Antibody variants against a DUF1905 domain protein

The target is a DUF1905 domain-containing protein from Alphaproteobacteria, and the sequence here may cover just one domain of it.

Target sequence: MPHAEITFSTRILRKQDDLPRYVVVKPAHVPGRNSAFPAEVTLNGIGPFERNIRPWGKGSDVFFFNLTAAQCAKAGLKTNDTCQVTITPKG

Starting antibody Fv: VH: QVQLVQSGAEVKKPGASVKVSCKASGYTSAKNAMHWVRQAPGQGLEWMGRIVPGSGDTKYAPRLQDRVTMTRDTSTSTVYMELSSLRSEDTAVYYCARMIPEPNVDHYWGQGTTVTVSS VL: DVVMTQSPLSLPVTLGQPASISCKSSQSDEHSYGVILPNWFQQRPGQSPRRLIYETSHRDSGVPDRFSGSGSGTDFTLKISRVEAEDVGVYYCMQMGQYPFTFGQGTRLEIK

Here is the predicted structure of the unmutated complex.
């Protein structure tokens, strides 16, 4: 069974400069998911980057994944920029 | 060029308080957190907490949260760490540090402030 | 709290030979702001710590390319491809994925 790509536009977030950047993945973008799963992600077509897409908290249907400073720099993105995210689940 | 310059060494008795200053010179952002890390003689590094100078927002290590207070003076680009109810095990070198995980943004550590707690 | 466990704690190395330092994080079932992306610090004798690596594998400006970081999940490694005399010191990993931030115990690297 092929893994479907998921594409959406979102904003790159960061709570503080000593914490990692992240992208929120809404429930509509990860239907049927309730636990972490591996994926390849692209930002405005740049990548792919391997990321673990994880629930925001225990039992949450909102997911997220982190971005490193180097990944954002490669995509030409800064905190609070809007980008098109593509997630390709690996399992 | 950014430098972090800390106040001088302190000798304190048990039960007293100490307040260490860390002044940033050169270009810095008030939105960047300033961290405090200590190192007891012959021991490893312990993160104590951090303050965001612009907002005054703080986060403390739970082990120390009852005794540590971090403050700032934005007009002088200075942050402070105060540790109360001192014990002999608080004897350490206290560092302030700017640790930003960005390409082409340097991290900085202060020179350290030795605090000795003895009777 | 996330516990960072380094091994070895003492690492005698012959000049010119490689060195490898392991850092393992305790797992947490609570999320805050991200996965573990450790920093690596070098503290030379009598000096303040210096960051070598941030976010697992990215070298800071001015850090020689004989230093490299790698790892994922809970297992992380700092490698020095050929140890030089100036590399003597204590090396710390540090997680900054969730508060409180925590260091490993340190690895003392010495020339034997």
């Amino acid at each position: 069974m092929p893994h479907a790509e998921i594409t959406f536009s979102t904003r790159i977030l960061r709570k503080q400069d000593d914490l990692p950047r992240y992208v929120v993945v809404k429930p509509a973008h990860v239907p049927g998911r309730n636990s972490a799963f591996p994926a390849e992600v692209t930002l405005n077509g740049i990548g792919p980057f391997e990321r673990n897409i994880r629930p925001w908290g225990k039992g949450s249907d909102v997911f997220f994944f982190n971005l490193t400073a180097a990944q954002c720099a490669k995509a030409g993105l800064k905190t609070n920029d809007t980008c098109q995210v593509t997630i390709t689940p690996k399992g | 060029q950014v430098q972090l310059v800390q106040s001088g060494a302190e000798v304190k008795k048990p039960g007293a308080s100490v307040k260490v200053s860390c002044k940033a010179s050169g270009y810095t952002s008030a939105k960047n957190a300033m961290h405090w890390v200590r190192q007891a003689p012959g021991q490893g590094l312990e993160w104590m907490g951090r303050i965001v100078p612009g907002s005054g927002d703080t986060k403390y290590a739970p082990r120390l949260q009852d005794r540590v207070t971090m403050t700032r003076d934005t007009s002088t680009s200075t942050v402070y760490m105060e540790l109360s109810s001192l014990r002999s095990e608080d004897t350490a070198v206290y560092y302030c540090a700017r640790m930003i995980p960005e390409p082409n943004v340097d991290h900085y550590w202060g020179q350290g402030t030795t605090v000795t707690v003895s009777s | 709290d996330v516990v960072m466990t380094q091994s070895p704690l003492s690492l005698p190395v012959t000049l010119g030979q490689p060195a490898s330092i392991s850092c393992k994080s305790s797992q947490s079932d609570e999320h805050s702001y991200g996965v573990i992306l450790p920093n690596w610090f070098q503290q030379r004798p009598g000096q303040s710590p210096r960051r070598l690596i941030y976010e697992t594998s990215h070298r800071d400006s001015g850090v020689p390319d004989r230093f490299s970081g790698s790892g994922s999940g809970t297992d992380f490694t700092l490698k020095i491809s050929r140890v030089e005399a100036e590399d003597v010191g204590v090396y710390y990993c540090m997680q900054m994925g969730q508060y409180p931030f925590t260091f490993g115990q340190g690895t003392r690297l010495e020339i034997k």

The site on the target spans a loop running from Arg14 to Arg21, strand residues including Arg51, Asn52, Arg54 and Asn66, the loop residues Lys58 and Thr68, and a helix bearing Ala69, Ala70 and Ala73.

HC and LC mark the antibody's heavy and light chains, and residues with neither label belong to the target. Numbering runs sequentially along each chain and follows no antibody scheme. All structures and binding outcomes here are computed predictions, with no measured affinities behind them. Each round mutates the parent, meaning the best design so far.

1. LC Glu55, in CDR-L2, rests against target Thr68 and Ala69 and hydrogen-bonds to the Ala69 backbone. What does LC Glu55→Ala do?

Prediction: The variant ranks lower, and the starting design remains the parent. Its position on the target cannot be modelled reliably, so its contacts are unknown. Alanine has no side-chain group to accept the hydrogen bond, which is a plausible cause.

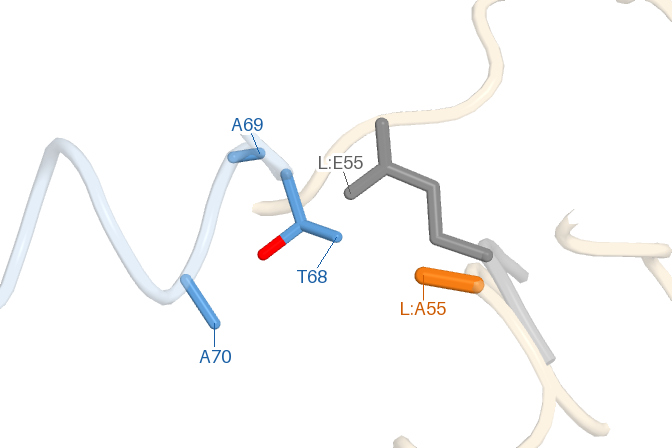
LC Glu55→Ala laid onto the parent's pose, with the old side chain gray, the new one orange, and target Thr68, Ala69 and Ala70 blue. Dashes in these pictures mark polar contacts in a single prediction; the text follows the consensus of the predictions, so the two can differ.

2. LC Val35, in CDR-L1, only grazes target Asn66. How does LC Val35→Asp compare with the parent?

Prediction: The modelled interaction gets stronger, and this variant becomes the parent. The aspartate forms salt bridges with target Arg51 and Arg54, while its backbone hydrogen-bonds to Asn66. A negative charge probably suits this arginine-bearing surface better than a small hydrocarbon side chain does.

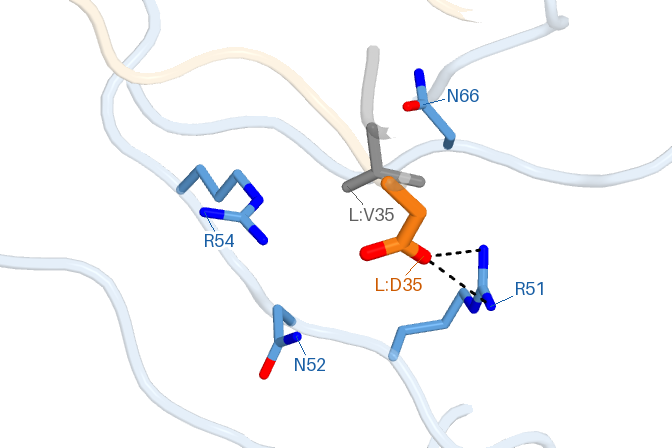
LC Val35→Asp with target Arg51, Asn52, Arg54 and Asn66.

3. HC Glu102, in CDR-H3, forms salt bridges with target Arg14 and Arg21. What follows from HC Glu102→Asn?

Prediction: It ranks lower, so the glutamate stays. No dependable bound arrangement emerges for the variant. Asparagine is polar but shorter and uncharged, so it presumably cannot replace the pairing with these arginines.

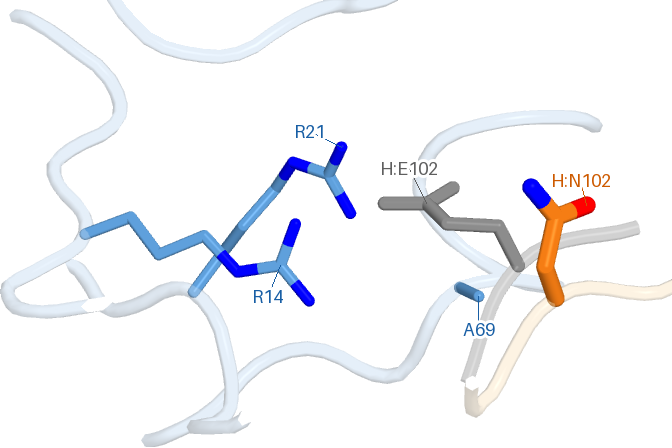
HC Glu102→Asn with target Arg14, Arg21 and Ala69.

4. With HC Glu102 still paired to target Arg14 and Arg21 in the parent, how does HC Glu102→Leu fare?

Prediction: This variant ranks far lower and is set aside. Again the model cannot place the antibody with confidence. Leucine offers neither a charge nor side-chain hydrogen bonds, which may explain why it does even worse than asparagine beside the arginines.

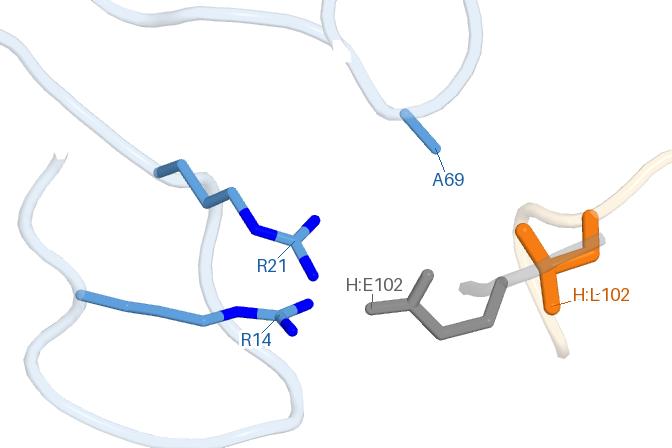
HC Glu102→Leu with target Arg14, Arg21 and Ala69.

5. LC Glu55 now lies against target Thr68 and keeps its hydrogen bond to the Ala69 backbone. What is the effect of LC Glu55→Tyr?

Prediction: The modelled interaction gets much weaker, leaving the parent in place. The variant's placement is too uncertain for its contacts to be read. A bulky aromatic ring is probably a poor substitute for a carboxylate that reaches the backbone of the target helix.

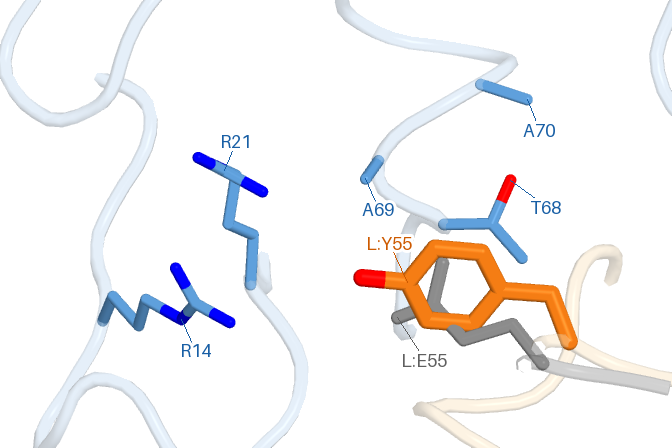
LC Glu55→Tyr laid onto the parent's pose, with target Arg14, Arg21, Thr68, Ala69 and Ala70.

6. LC Gly97, in CDR-L3, makes only glancing contact with target Leu19 and Pro20. Where does LC Gly97→Thr rank?

Prediction: It ranks higher and is carried forward. The threonine itself just brushes Leu19, Pro20 and Asn66. Elsewhere, LC Asp35 gains packing against target Arg51 and Asn52 and a hydrogen bond to Asn52, while the HC Ala33 backbone loses its bond to Asp17. Threonine is less flexible than glycine and may help settle the neighbouring loops, but its own contacts do not explain the gain.

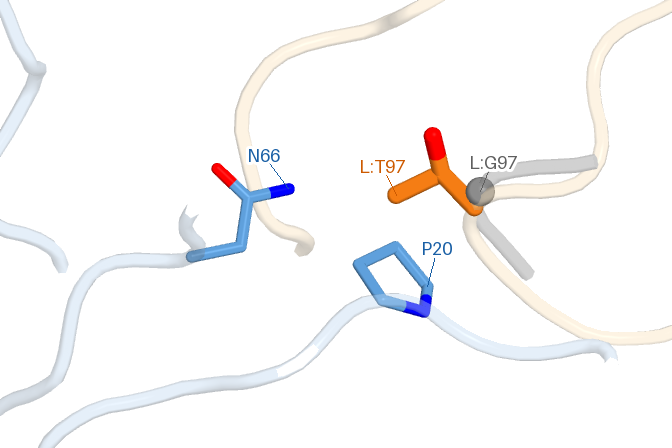
LC Gly97→Thr with target Pro20 and Asn66.

7. LC Gly34, in CDR-L1, lightly touches target Arg54, Phe64 and Asn66. What happens with LC Gly34→Glu?

Prediction: The modelled interaction gets weaker, and the glycine is kept. The glutamate forms a salt bridge with Arg54, and HC Pro103 gains contact with Ala69. However, LC Asp35 loses its packing on Arg51 and Asn52 and its hydrogen bond to the Asn52 backbone. The new charge pair seems to come at the expense of a well-placed neighbour.

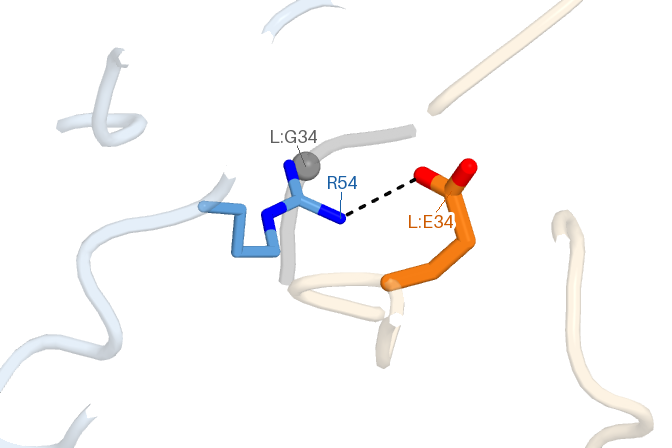
LC Gly34→Glu with target Arg54, the parent laid onto the variant's pose.

8. HC Pro101, in CDR-H3, has only marginal contact with target Arg14, Asp17 and Ala69. How does HC Pro101→Gln affect the design?

Prediction: The variant ranks higher and takes over as parent. The glutamine hydrogen-bonds to Arg14 through its backbone and to the Asp18 backbone through its side chain. HC Pro103 now meets Ala69 and LC Leu37 meets Pro20, although contacts lapse between LC Ser32 and Pro55, LC Tyr33 and Arg54, and LC Glu55 and Ala69 (the packing contact). Proline cannot donate hydrogen bonds and restricts the backbone, so glutamine likely fits this polar loop better.

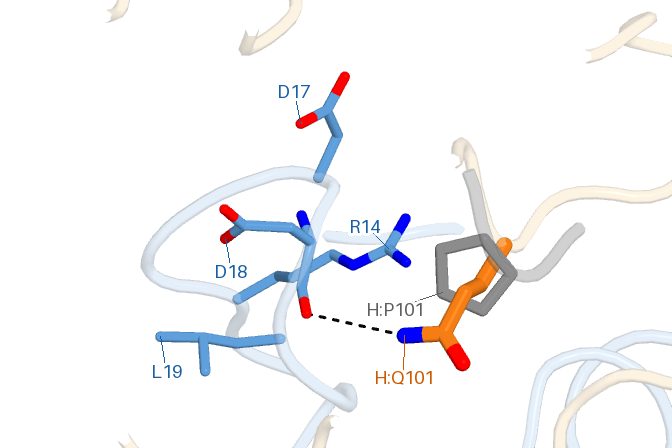
HC Pro101→Gln with target Arg14, Asp17, Asp18 and Leu19.

9. HC Met99, in CDR-H3, scarcely reaches target Asp17. What does HC Met99→Lys bring?

Prediction: The modelled interaction gets much weaker, so the methionine stays. The lysine finds no stable partner on the target, and HC Glu102 loses its salt bridges to Arg14 and Arg21. LC Leu37 also leaves Pro20, and added packing by HC Gln101 and LC Glu55 does not compensate. Methionine may support the shape of CDR-H3 in a way that a charged side chain cannot.

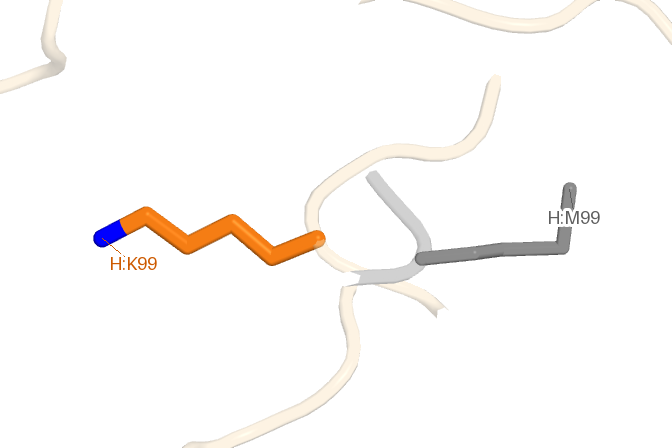
HC Met99→Lys, the parent laid onto the variant's pose, with no target residue near enough to draw.

10. LC Asp35 forms salt bridges with target Arg51 and Arg54, packs and hydrogen-bonds with Asn52, and bonds to Asn66 through its backbone. What is the result of LC Asp35→Tyr?

Prediction: The tyrosine variant ranks lower and is dropped. Its ring lies against Arg51, but the polar network at this position is gone. HC Ile100 and HC Gln101 gain contacts around target Asp17 and Asp18, while LC Leu37 loses Pro20. Since aspartate outranks both valine and tyrosine, charge and hydrogen bonding appear to matter more here than hydrophobic surface.

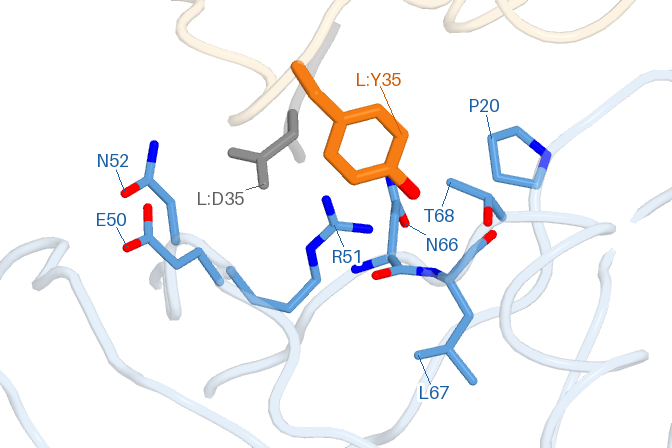
LC Asp35→Tyr with target residues including Arg51, Asn52, Asn66 and Thr68.

11. HC Pro103, in CDR-H3, sits against target Ala69. How does HC Pro103→Val compare?

Prediction: Valine ranks higher and joins the parent. It contacts Ala70 as well as Ala69. In addition, HC Ile100 packs against Asp17, the HC Gln101 backbone bonds to the Asp17 backbone, and the LC Tyr33 backbone regains its bond to Arg54. A branched nonpolar side chain probably suits the alanine-rich helix, and removing proline may let the loop adjust.

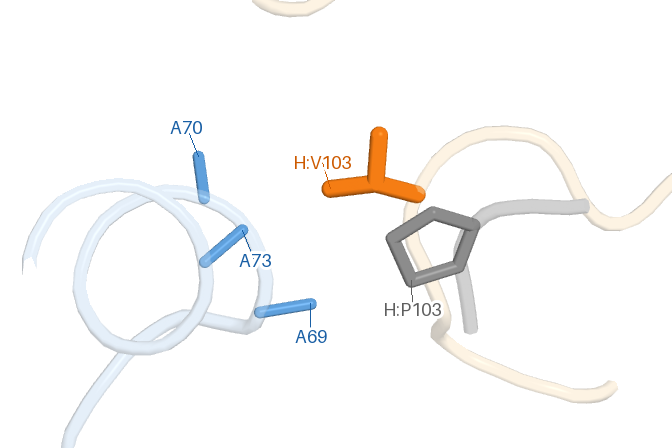
HC Pro103→Val with target Ala69, Ala70 and Ala73.

12. HC Asn32, in CDR-H1, hydrogen-bonds to target Asp17. What does HC Asn32→His do?

Prediction: The ranking is about the same, and the parent keeps its asparagine. Histidine preserves the hydrogen bond and adds packing against Asp17, but the HC Ala33 backbone loses its bond to that residue, which the current parent has. The gain and loss may roughly cancel.

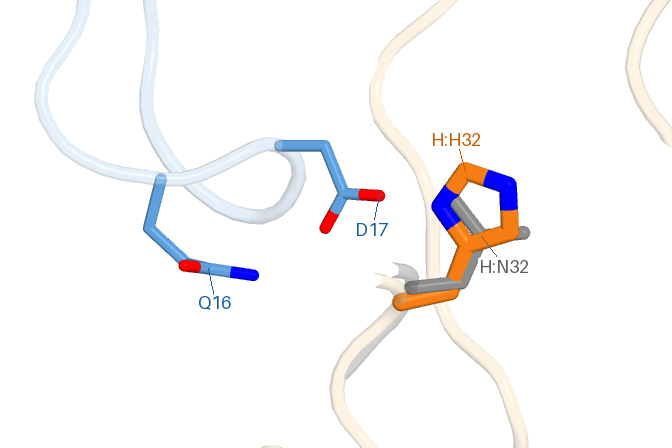
HC Asn32→His with target Gln16 and Asp17.

13. LC Leu37, in CDR-L1, rests on target Thr68. How does LC Leu37→Phe fare?

Prediction: The modelled interaction gets stronger, making this the new parent. The ring contacts both Thr68 and Arg51. HC Gln101 gains packing on Leu19 and LC Glu30 forms a salt bridge with Lys58, while LC Asp35 gives up its Arg51 salt bridge and its packing on Asn52. The broader aromatic surface probably spans this patch better than leucine does.

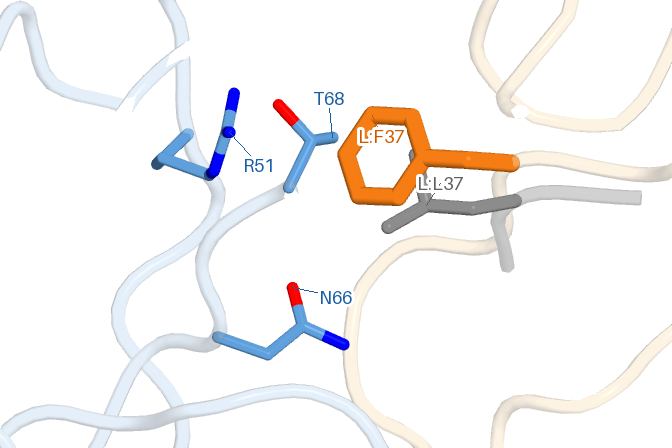
LC Leu37→Phe with target Arg51, Asn66 and Thr68.

14. LC Glu55 now packs against target Thr68 and Ala69 and hydrogen-bonds to the backbone of Ala69 and Ala70. What follows from LC Glu55→Met?

Prediction: Methionine ranks far lower and is not adopted. It keeps the packing on Thr68 and Ala69 but loses the hydrogen bonds. HC Gln101 also parts from Leu19, and HC Val103 from Ala73. Together with the alanine and tyrosine results, this suggests that the carboxylate is what counts, plausibly because exposed backbone NH groups at the start of a helix favor a negatively charged acceptor.

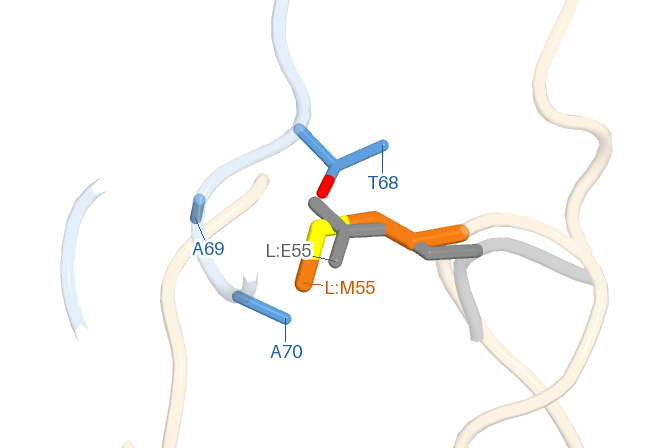
LC Glu55→Met with target Thr68, Ala69 and Ala70.

15. LC Phe101, in CDR-L3, lies against target Asp18 and Leu19. Where does LC Phe101→Ile rank?

Prediction: It comes out roughly level with the parent, which is retained. Isoleucine makes no persistent target contact, and the salt bridge from LC Glu30 to Lys58 disappears. The contacts do not explain the unchanged result, unless those lost contribute little.

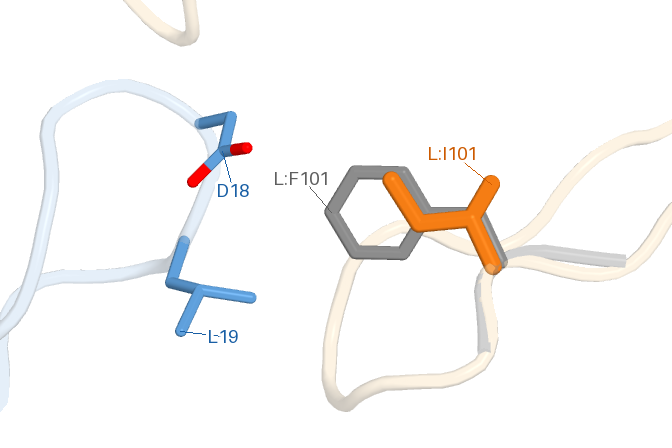
LC Phe101→Ile with target Asp18 and Leu19.

16. LC Glu30, in CDR-L1, packs against target Lys58 and forms a salt bridge with it. What is the effect of LC Glu30→Ala?

Prediction: The modelled interaction is essentially unchanged, and the parent stands. Alanine only skims Lys58 and cannot pair with its charge. Salt bridges between flexible, water-exposed side chains often add little, and this may be such a case.

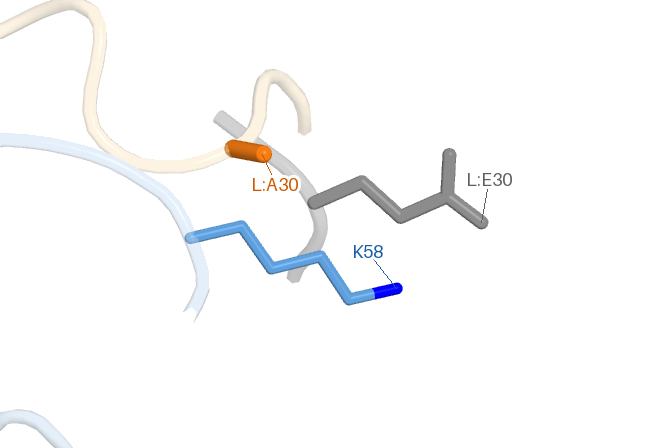
LC Glu30→Ala with target Lys58.

The best design overall is the variant from round 13. It carries HC Pro101→Gln/Pro103→Val and LC Val35→Asp/Leu37→Phe/Gly97→Thr, ranks far higher than the starting design, and has a confidently predicted interface.

Its sequence: VH: QVQLVQSGAEVKKPGASVKVSCKASGYTSAKNAMHWVRQAPGQGLEWMGRIVPGSGDTKYAPRLQDRVTMTRDTSTSTVYMELSSLRSEDTAVYYCARMIQEVNVDHYWGQGTTVTVSS VL: DVVMTQSPLSLPVTLGQPASISCKSSQSDEHSYGDIFPNWFQQRPGQSPRRLIYETSHRDSGVPDRFSGSGSGTDFTLKISRVEAEDVGVYYCMQMTQYPFTFGQGTRLEIK

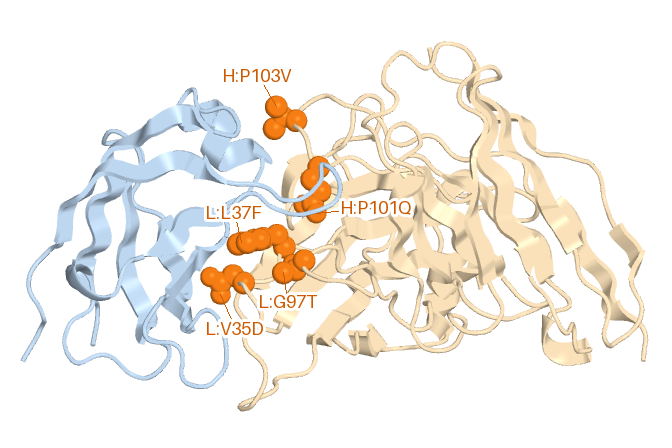
The whole final complex, with the target pale blue, the antibody pale orange, and side chains that differ from the start as orange spheres.

Against this target, the predictions favor acidic side chains in specific places. HC Glu102 pairs with target Arg14 and Arg21, LC Glu55 accepts hydrogen bonds from the backbone of Ala69 and Ala70, and LC Asp35 engages Asn52 and Arg54 while lying against Arg51. Every uncharged alternative tried at these positions ranks lower.

Around them, the models favor a hydrogen-bonding glutamine at HC 101 for the target loop, a compact nonpolar valine at HC 103 for the helix, and an aromatic ring at LC 37 for Arg51 and Thr68. Threonine is preferred to glycine at LC 97, perhaps for an indirect reason. Target Asp18 is also held by HC His35, HC Arg50 and LC Tyr99, whose importance is untested. There is some latitude at HC 32, LC 30 and LC 101, where the mutations tried make little difference.

The predictions argue against trading the key carboxylates for hydrophobic bulk, placing lysine at HC 99, or adding glutamate at LC 34. They favor side chains that suit their own patch of the target while leaving the main contacts of their neighbours in place.